Scientist: The target is the ribonuclease P protein component from Hyphomicrobiales: MAMVSEPQDFARKLRRQATKPEDILWELVRNRRINGLKFRRQAPLLAYTVDFLCFERKLAIEIDGNQHLADRDYDAARSVEIESHGFVLIRFRNEEVLNDRDAVVAKIRAAAEAI

The starting minibinder is: SILEAVENLIEQVKENKKAIAEAKAASAKVPPEEFDKSPEYQAVLAALKKDDELNKKVIEMLKKVYGPDSVKEPEYEIDEQIALMELAKKKVEQ

Here is the predicted structure of the unmutated complex.
């Protein structure tokens, strides 16, 4: 392993290899990669924490595991509360993020443009 | 000095990280009516704008410490800014 001698190499080491859906989605949205918008991960919103949040467009993104998809009525009240404050909430299944990154990006971009 | 400038910038980034967190927490308590106009939400937007300004300063400082071709990213996450600036501080102390 090379010694850390430049900021680019150091930043790469701070970022984990993207193997989990959350990490993959983060690589898609970080650094203003989608429409120049600033997303923040694990962001506090109301009494909740959302996976990704763009405050400028009031756009929240969540990745629901298979267990969450099976319990989607469980999250209905949470979604209503978030949306009552003017936020748009987009949900992706794990397999969408793992298998069709172009569709994930397209859906996020379309949602940001509709706001 | 460069060391003083690096230390000062680290403190500014840390202060704004705290300001962002406090503004988000305050905005979470605002009822839905007129949320977009609330001073709490506007404080969040202002703190995020300050983050953009500090990001530019961090990038310019990293270029000063490591050279103009050392930075390829257009911006860094706020925790990355702090970590990179702490690394830059150690380099300058050498």
């Amino acid at each position: 392993m090379a010694m850390v001698s430049e900021p680019q190499d150091f930043a790469r080491k701070l970022r984990r290899q993207a193997t989990k859906p959350e990490d993959i989605l983060w690589e898609l949205v970080r650094n203003r990669r989608i429409n120049g918008l600033k997303f923040r991960r694990q962001a506090p919103l109301l009494a909740y924490t959302v996976d990704f949040l763009c405050f400028e467009r009031k756009l929240a993104i969540e990745i629901d595991g298979n267990q969450h998809l099976a319990d989607r009525d469980y999250d209905a009240a949470r979604s209503v509360e978030i949306e009552s404050h003017g936020f748009v909430l987009i949900r992706f299944r794990n397999e969408e993020v793992l298998n069709d990154r172009d569709a994930v990006v397209a859906k996020i971009r379309a949602a940001a443009e509709a706001i | 000095s460069i060391l003083e400038a690096v230390e000062n910038l680290i403190e500014q980034v840390k202060e704004n990280k705290k300001a962002i967190a406090e503004a988000k927490a305050a905005s979470a308590k605002v009822p839905p009516e007129e949320f977009d106009k609330s001073p709490e939400y506007q404080a969040v937007l202002a703190a995020l704008k300050k983050d953009d300004e500090l990001n530019k300063k961090v990038i310019e400082m990293l270029k000063k410490v490591y050279g103009p071709d050392s930075v390829k990213e257009p911006e860094y996450e706020i925790d990355e800014q702090i970590a990179l600036m702490e690394l830059a501080k150690k380099k300058v102390e050498q």

Colleague: Every structure and binding outcome here is a prediction, with no measurement behind it.

Scientist: What does E60K do in the binder's third helix?

Colleague: Predicted binding is reduced. The edit reverses a charge, but neither the starting design nor this variant has a reliable placement on the target, so contacts cannot explain the drop.

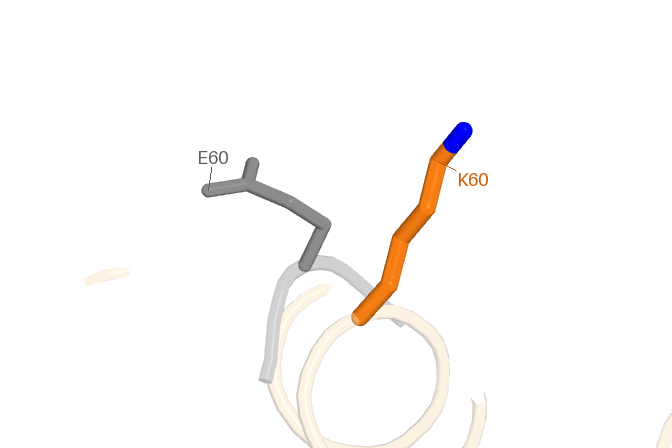
Close-up of E60K, with the old side chain gray and the new one orange; target residues, blue in these views, are too distant to appear. Only one of the repeated predictions is pictured each time, with dashes for its possible hydrogen bonds; some don't hold up in repeat predictions, and the text doesn't count them.

Scientist: And P32L, in the second helix?

Colleague: Predicted binding is essentially unchanged. Leucine frees the backbone from proline's ring, yet the binding arrangement remains uncertain.

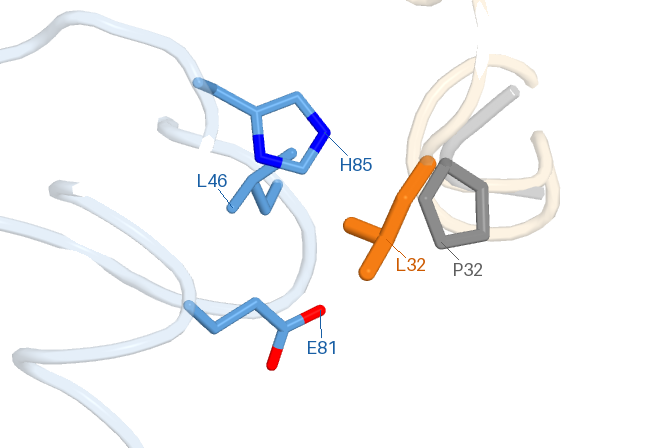
P32L, with the old binder overlaid on the new pose, near target Leu46, Glu81 and His85.

Scientist: What about Y66W, in the third helix?

Colleague: The predicted effect is neutral. With a larger aromatic ring, the binder still finds no dependable position.

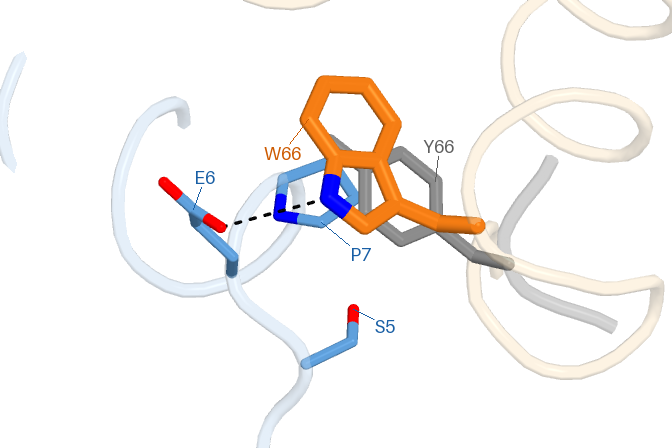
Y66W beside target Ser5, Glu6 and Pro7.

Scientist: How does F35Q fare in the second helix?

Colleague: It is predicted to destabilize the complex. A polar amide replaces a hydrophobic ring, but both placements are too doubtful to identify a lost contact. The starting sequence remains the working design.

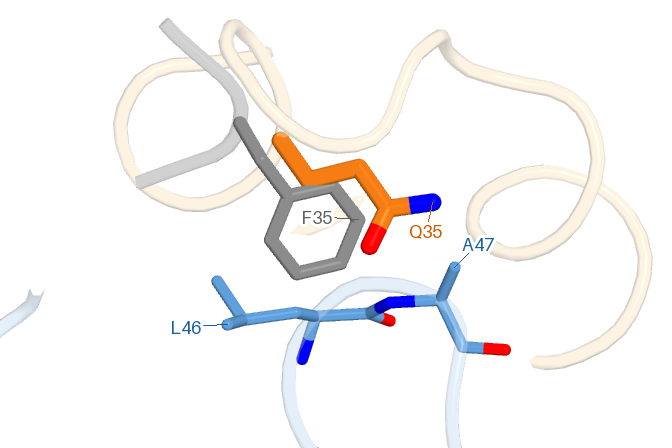
F35Q, with the old binder overlaid on the new pose, near target Leu46 and Ala47.

Scientist: What happens with E75D, in the loop after the third helix?

Colleague: Predicted binding is greatly improved, and a well-defined complex appears. The binder's Asp75 forms salt bridges with target Arg32 and Lys38, rests against that arginine, and hydrogen-bonds through its backbone to target Asn31. Aspartate keeps glutamate's charge on a shorter, less flexible side chain, which may fit this basic patch better. This becomes the working design.

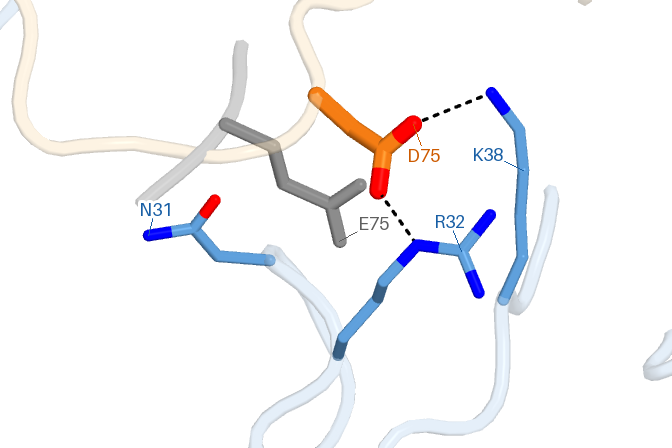
E75D with target Asn31, Arg32 and Lys38.

Scientist: And E77T, in the same loop?

Colleague: The predicted effect is negative. The binder's Glu77 hydrogen-bonds to target Trp26 and pairs with target Arg41. Threonine still touches the tryptophan but makes neither polar interaction, probably because it is short and uncharged. A hydrogen bond from binder Ser27 to the backbone of target Leu46 also disappears.

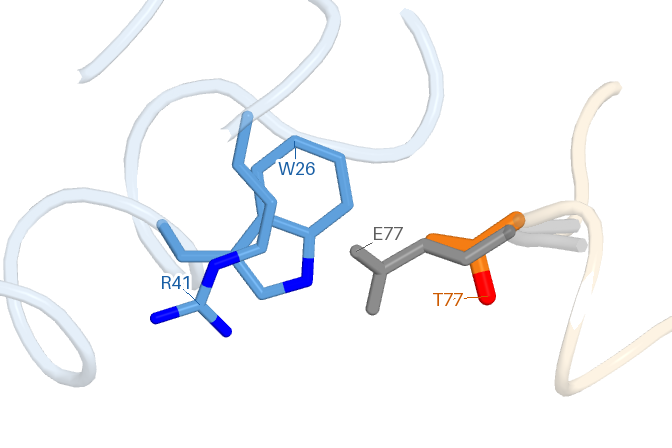
E77T with target Trp26 and Arg41.

Scientist: What about E73L, also in that loop?

Colleague: Predicted binding is sharply reduced, and the binder's placement becomes unreliable. Its Glu73 forms salt bridges with target Arg15 and Arg30 while lying against target Asn31. Leucine cannot balance those positive charges, so the acid looks like an anchor.

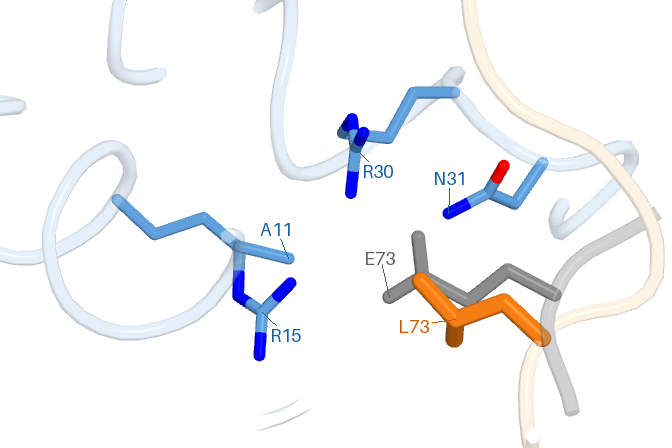
E73L with target Arg15, Arg30 and Asn31.

Scientist: Does L48M, in the third helix, change anything?

Colleague: Predicted binding stays about the same. Both leucine and methionine lie against target Arg40 and hydrogen-bond to it through the binder's backbone. Methionine also reaches target Pro44, without evident benefit, so leucine stays.

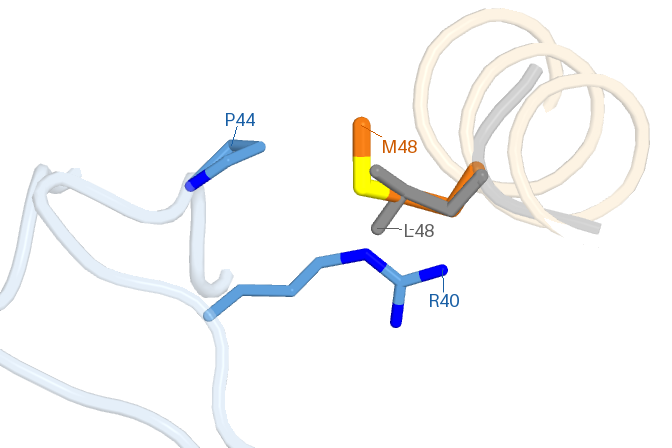
L48M with target Arg40 and Pro44.

Scientist: And K72R, back in the loop?

Colleague: This variant is predicted to destabilize the complex. The binder's Lys72 only grazes target Gln8, whereas arginine settles against it and target Ala2. Elsewhere, binder Lys24 leaves target Thr49, and binder Ser27 and Tyr41 lose their contacts with target Leu46. Those distant losses may outweigh the local gain.

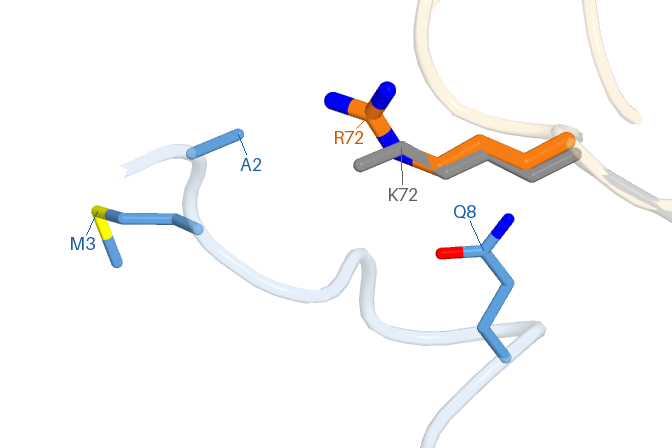
K72R with target Ala2, Met3 and Gln8.

Scientist: What does P32A do in the second helix?

Colleague: There is no appreciable change in predicted binding. The binder's Pro32 rests on target Glu81, which alanine scarcely reaches. That contact seems to matter little, and the edit is not kept.

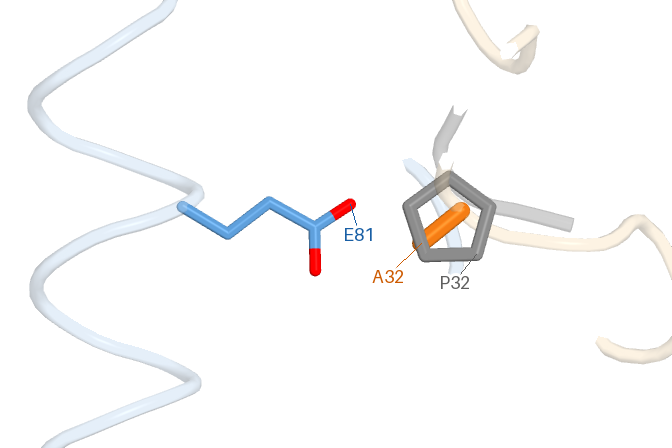
P32A beside target Glu81.

Scientist: How about L84V, in the fourth helix?

Colleague: The predicted effect is strongly negative, leaving no trustworthy arrangement. The binder's Leu84 sits against target Pro7 and Phe10. Valine is hydrophobic too, but it is probably too short to cover that patch, and its branching near the backbone suits helices less well.

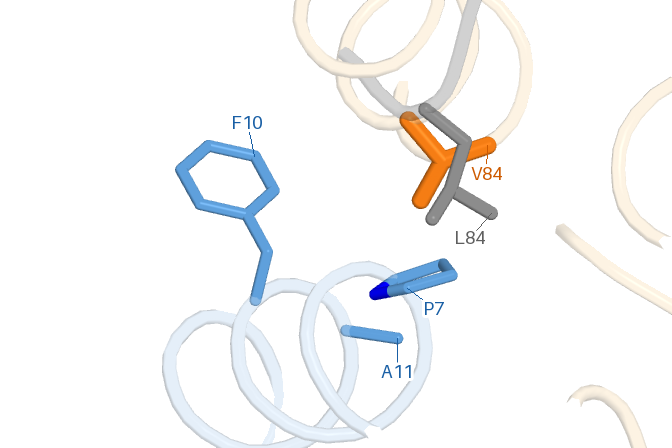
L84V with target Pro7, Phe10 and Ala11.

Scientist: And S27E, in the first helix?

Colleague: Predicted binding is effectively unchanged, although the binder shifts. Glutamate gives up serine's hydrogen bond to the backbone of target Leu46 and lies against target Phe55. Binder Lys24 and Val30 gain hydrogen bonds to target Pro44 and His85, and binder Ala28 meets target Leu46. Meanwhile, binder Lys24, Phe35 and Tyr41 lose packing. The exchanges apparently cancel, so serine stays, though its bond looks replaceable.

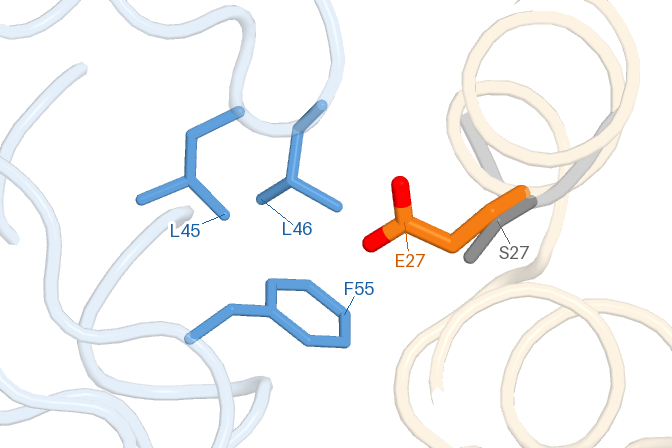
S27E, with the old binder overlaid on the new pose, near target Leu45, Leu46 and Phe55.

Scientist: What comes of D36E, in the second helix?

Colleague: Predicted binding is reduced. The binder's Asp36 just brushes target His85, while glutamate presses against it and adds a salt bridge to target Lys58. Binder Ser27 loses its bond to target Leu46, but S27E tolerates that loss, so the contacts do not fully explain this result.

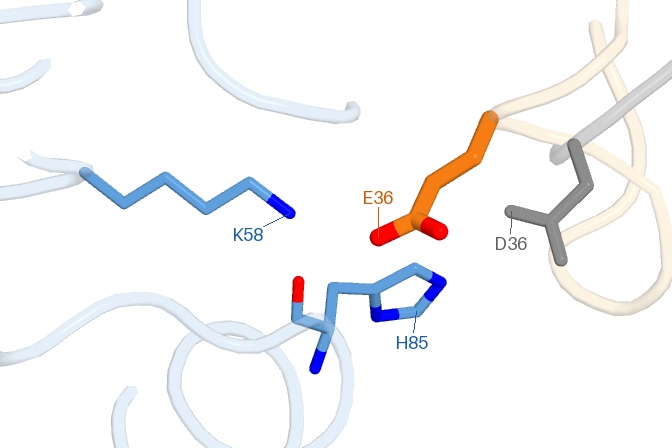
D36E with target Lys58 and His85.

Scientist: What about F35Y, next door?

Colleague: The predicted effect is negative. The binder's Phe35 covers target Leu46 and Ala47. Tyrosine keeps the leucine contact but not the alanine one, and binder Tyr41 also parts from target Leu46. The added hydroxyl may fit poorly against this nonpolar surface.

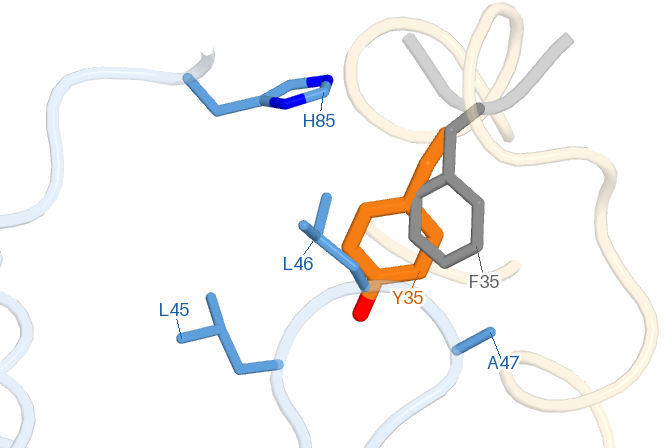
F35Y with target Leu45, Leu46, Ala47 and His85.

Scientist: And F35L at the same position?

Colleague: It is predicted to destabilize the complex severely, and the binder's position is no longer dependable. Leucine is nonpolar but lacks the broad ring that spans target Leu46 and Ala47. Together with the glutamine and tyrosine variants, this suggests that both phenylalanine's shape and its hydrophobicity matter.

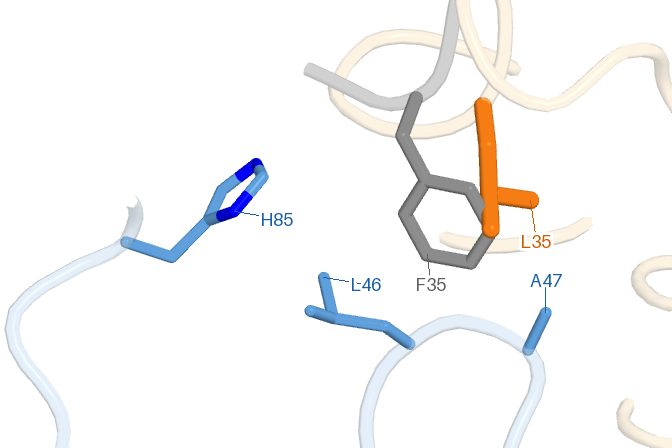
F35L with target Leu46, Ala47 and His85.

Scientist: What does P74S do in the loop after the third helix?

Colleague: Predicted binding is improved by a wide margin. The binder's Pro74 simply leans on target Asn31 and Arg32. Serine hydrogen-bonds to that asparagine through both backbone and side chain, and binder Leu48 gains contact with target Phe55. Unlike proline, serine offers a backbone NH and a hydroxyl, which plausibly explains the gain. It joins E75D in the working design.

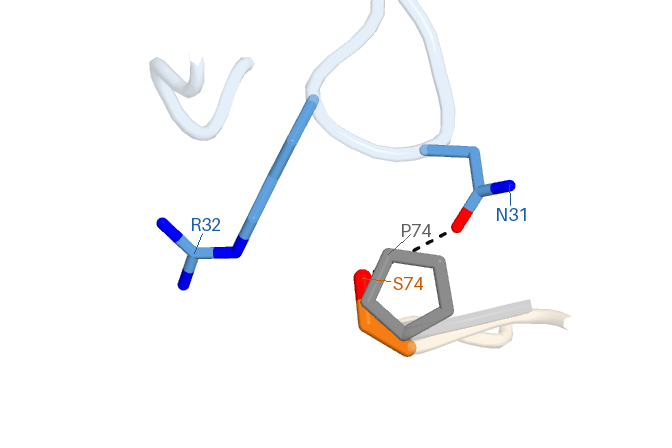
P74S with target Asn31 and Arg32.

Scientist: And A28V, in the first helix?

Colleague: It is predicted to stabilize the complex. The binder's Ala28 hardly reaches target Ala47, whereas valine nestles against it and target Leu46, probably covering that hydrophobic surface better.

The binder also shifts. Its Lys24 leaves target Thr49 for Phe55 and a hydrogen bond to the Pro44 backbone, and its Val30 backbone bonds to target His85. Binder Ser27 loses its bond to target Leu46, and binder Phe35 leaves target Ala47. The edit is carried forward.

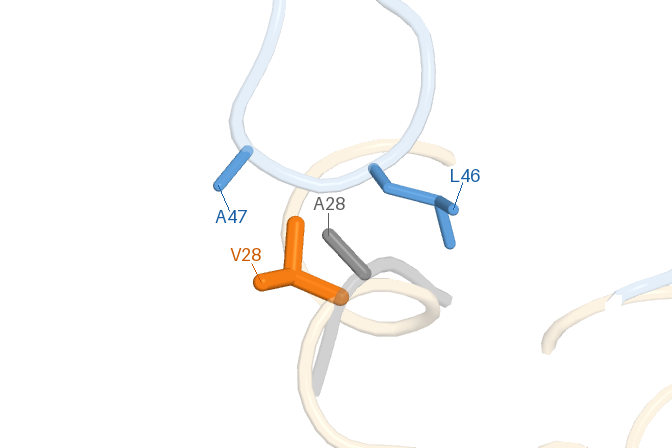
A28V, with the old binder overlaid on the new pose, near target Leu46 and Ala47.

Scientist: How does L84W fare in the fourth helix?

Colleague: Predicted binding is about level. Tryptophan keeps leucine's contacts with target Pro7 and Phe10, trading Ala11 for Glu6. Binder Glu80 replaces binder Leu87 against target Phe10 but loses its salt bridge to target Arg15. Extra bulk seems tolerated without paying off, so leucine stays.

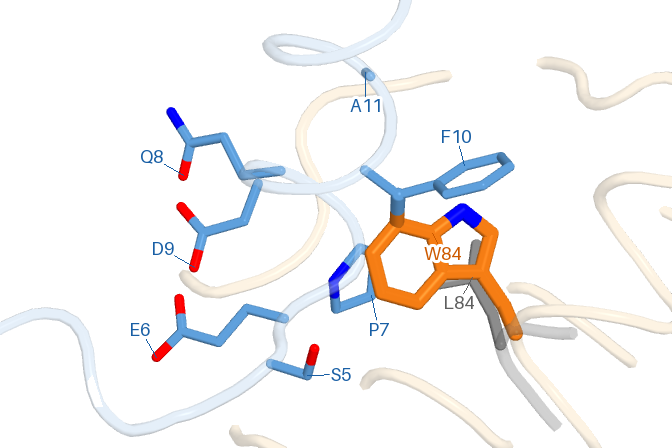
L84W with target Glu6, Pro7, Phe10 and Ala11.

Scientist: And V71F, in the loop before that helix?

Colleague: The predicted effect is neutral. The binder's Val71 only skims target Pro7, while phenylalanine lies against it and target Gln8. Binder Ser70 and Leu87 gain contacts there too. However, binder Lys72 leaves target Gln8, binder Leu84 leaves target Phe10, and binder Glu73 touches target Asn31 without its hydrogen bond. Gains and losses appear to balance, and valine stays.

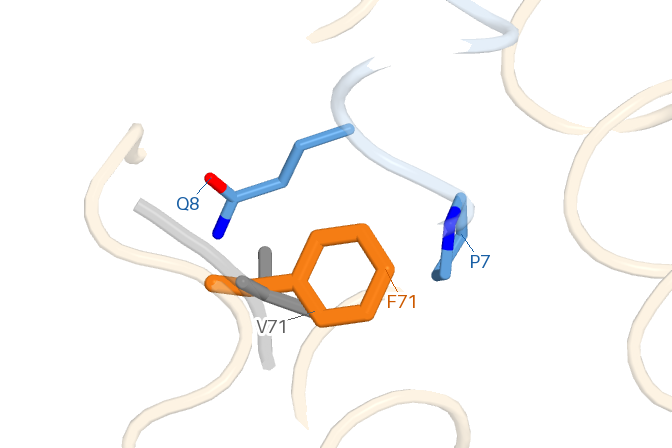
V71F with target Pro7 and Gln8.

Scientist: Which design is best overall?

Colleague: The one carrying E75D, P74S and A28V, whose predicted binding is greatly improved over the start, with a confidently modelled interface: SILEAVENLIEQVKENKKAIAEAKAASVKVPPEEFDKSPEYQAVLAALKKDDELNKKVIEMLKKVYGPDSVKESDYEIDEQIALMELAKKKVEQ

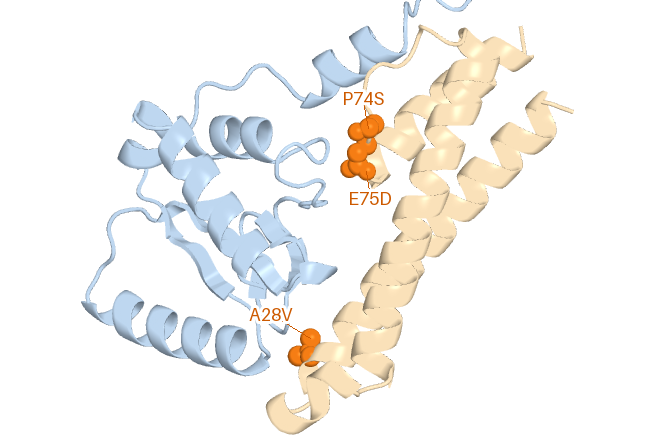
The final complex, with the target pale blue, the binder pale orange, and side chains that differ from the start as orange spheres.

Scientist: What does this target want from a binder?

Colleague: The predictions favor an acidic, hydrogen-bonding loop. The binder's Glu73 pairs with target Arg15 and Arg30, Ser74 bonds to target Asn31, and the short Asp75 engages target Arg32 and Lys38. Binder Glu77, beside target Trp26 and Arg41, is preferred to threonine.

They also favor well-fitted hydrophobic side chains in two places. Binder Val28 and Phe35 meet target Leu46, with the ring also reaching target His85 and Phe87. Binder Leu84 covers target Pro7, Phe10 and Ala11. In support, the binder's third helix lies over target Phe55, and its Asp36, Asp51 and Asp52 pair with target Lys58, Arg40 and Arg32, respectively.

The predictions argue against neutralizing the loop's acids, replacing binder Phe35 or shortening binder Leu84. Nor do they reward size alone: larger side chains at binder positions 48, 71 and 84 bring no gain, and those at 36 and 72 reduce predicted binding despite adding local contacts.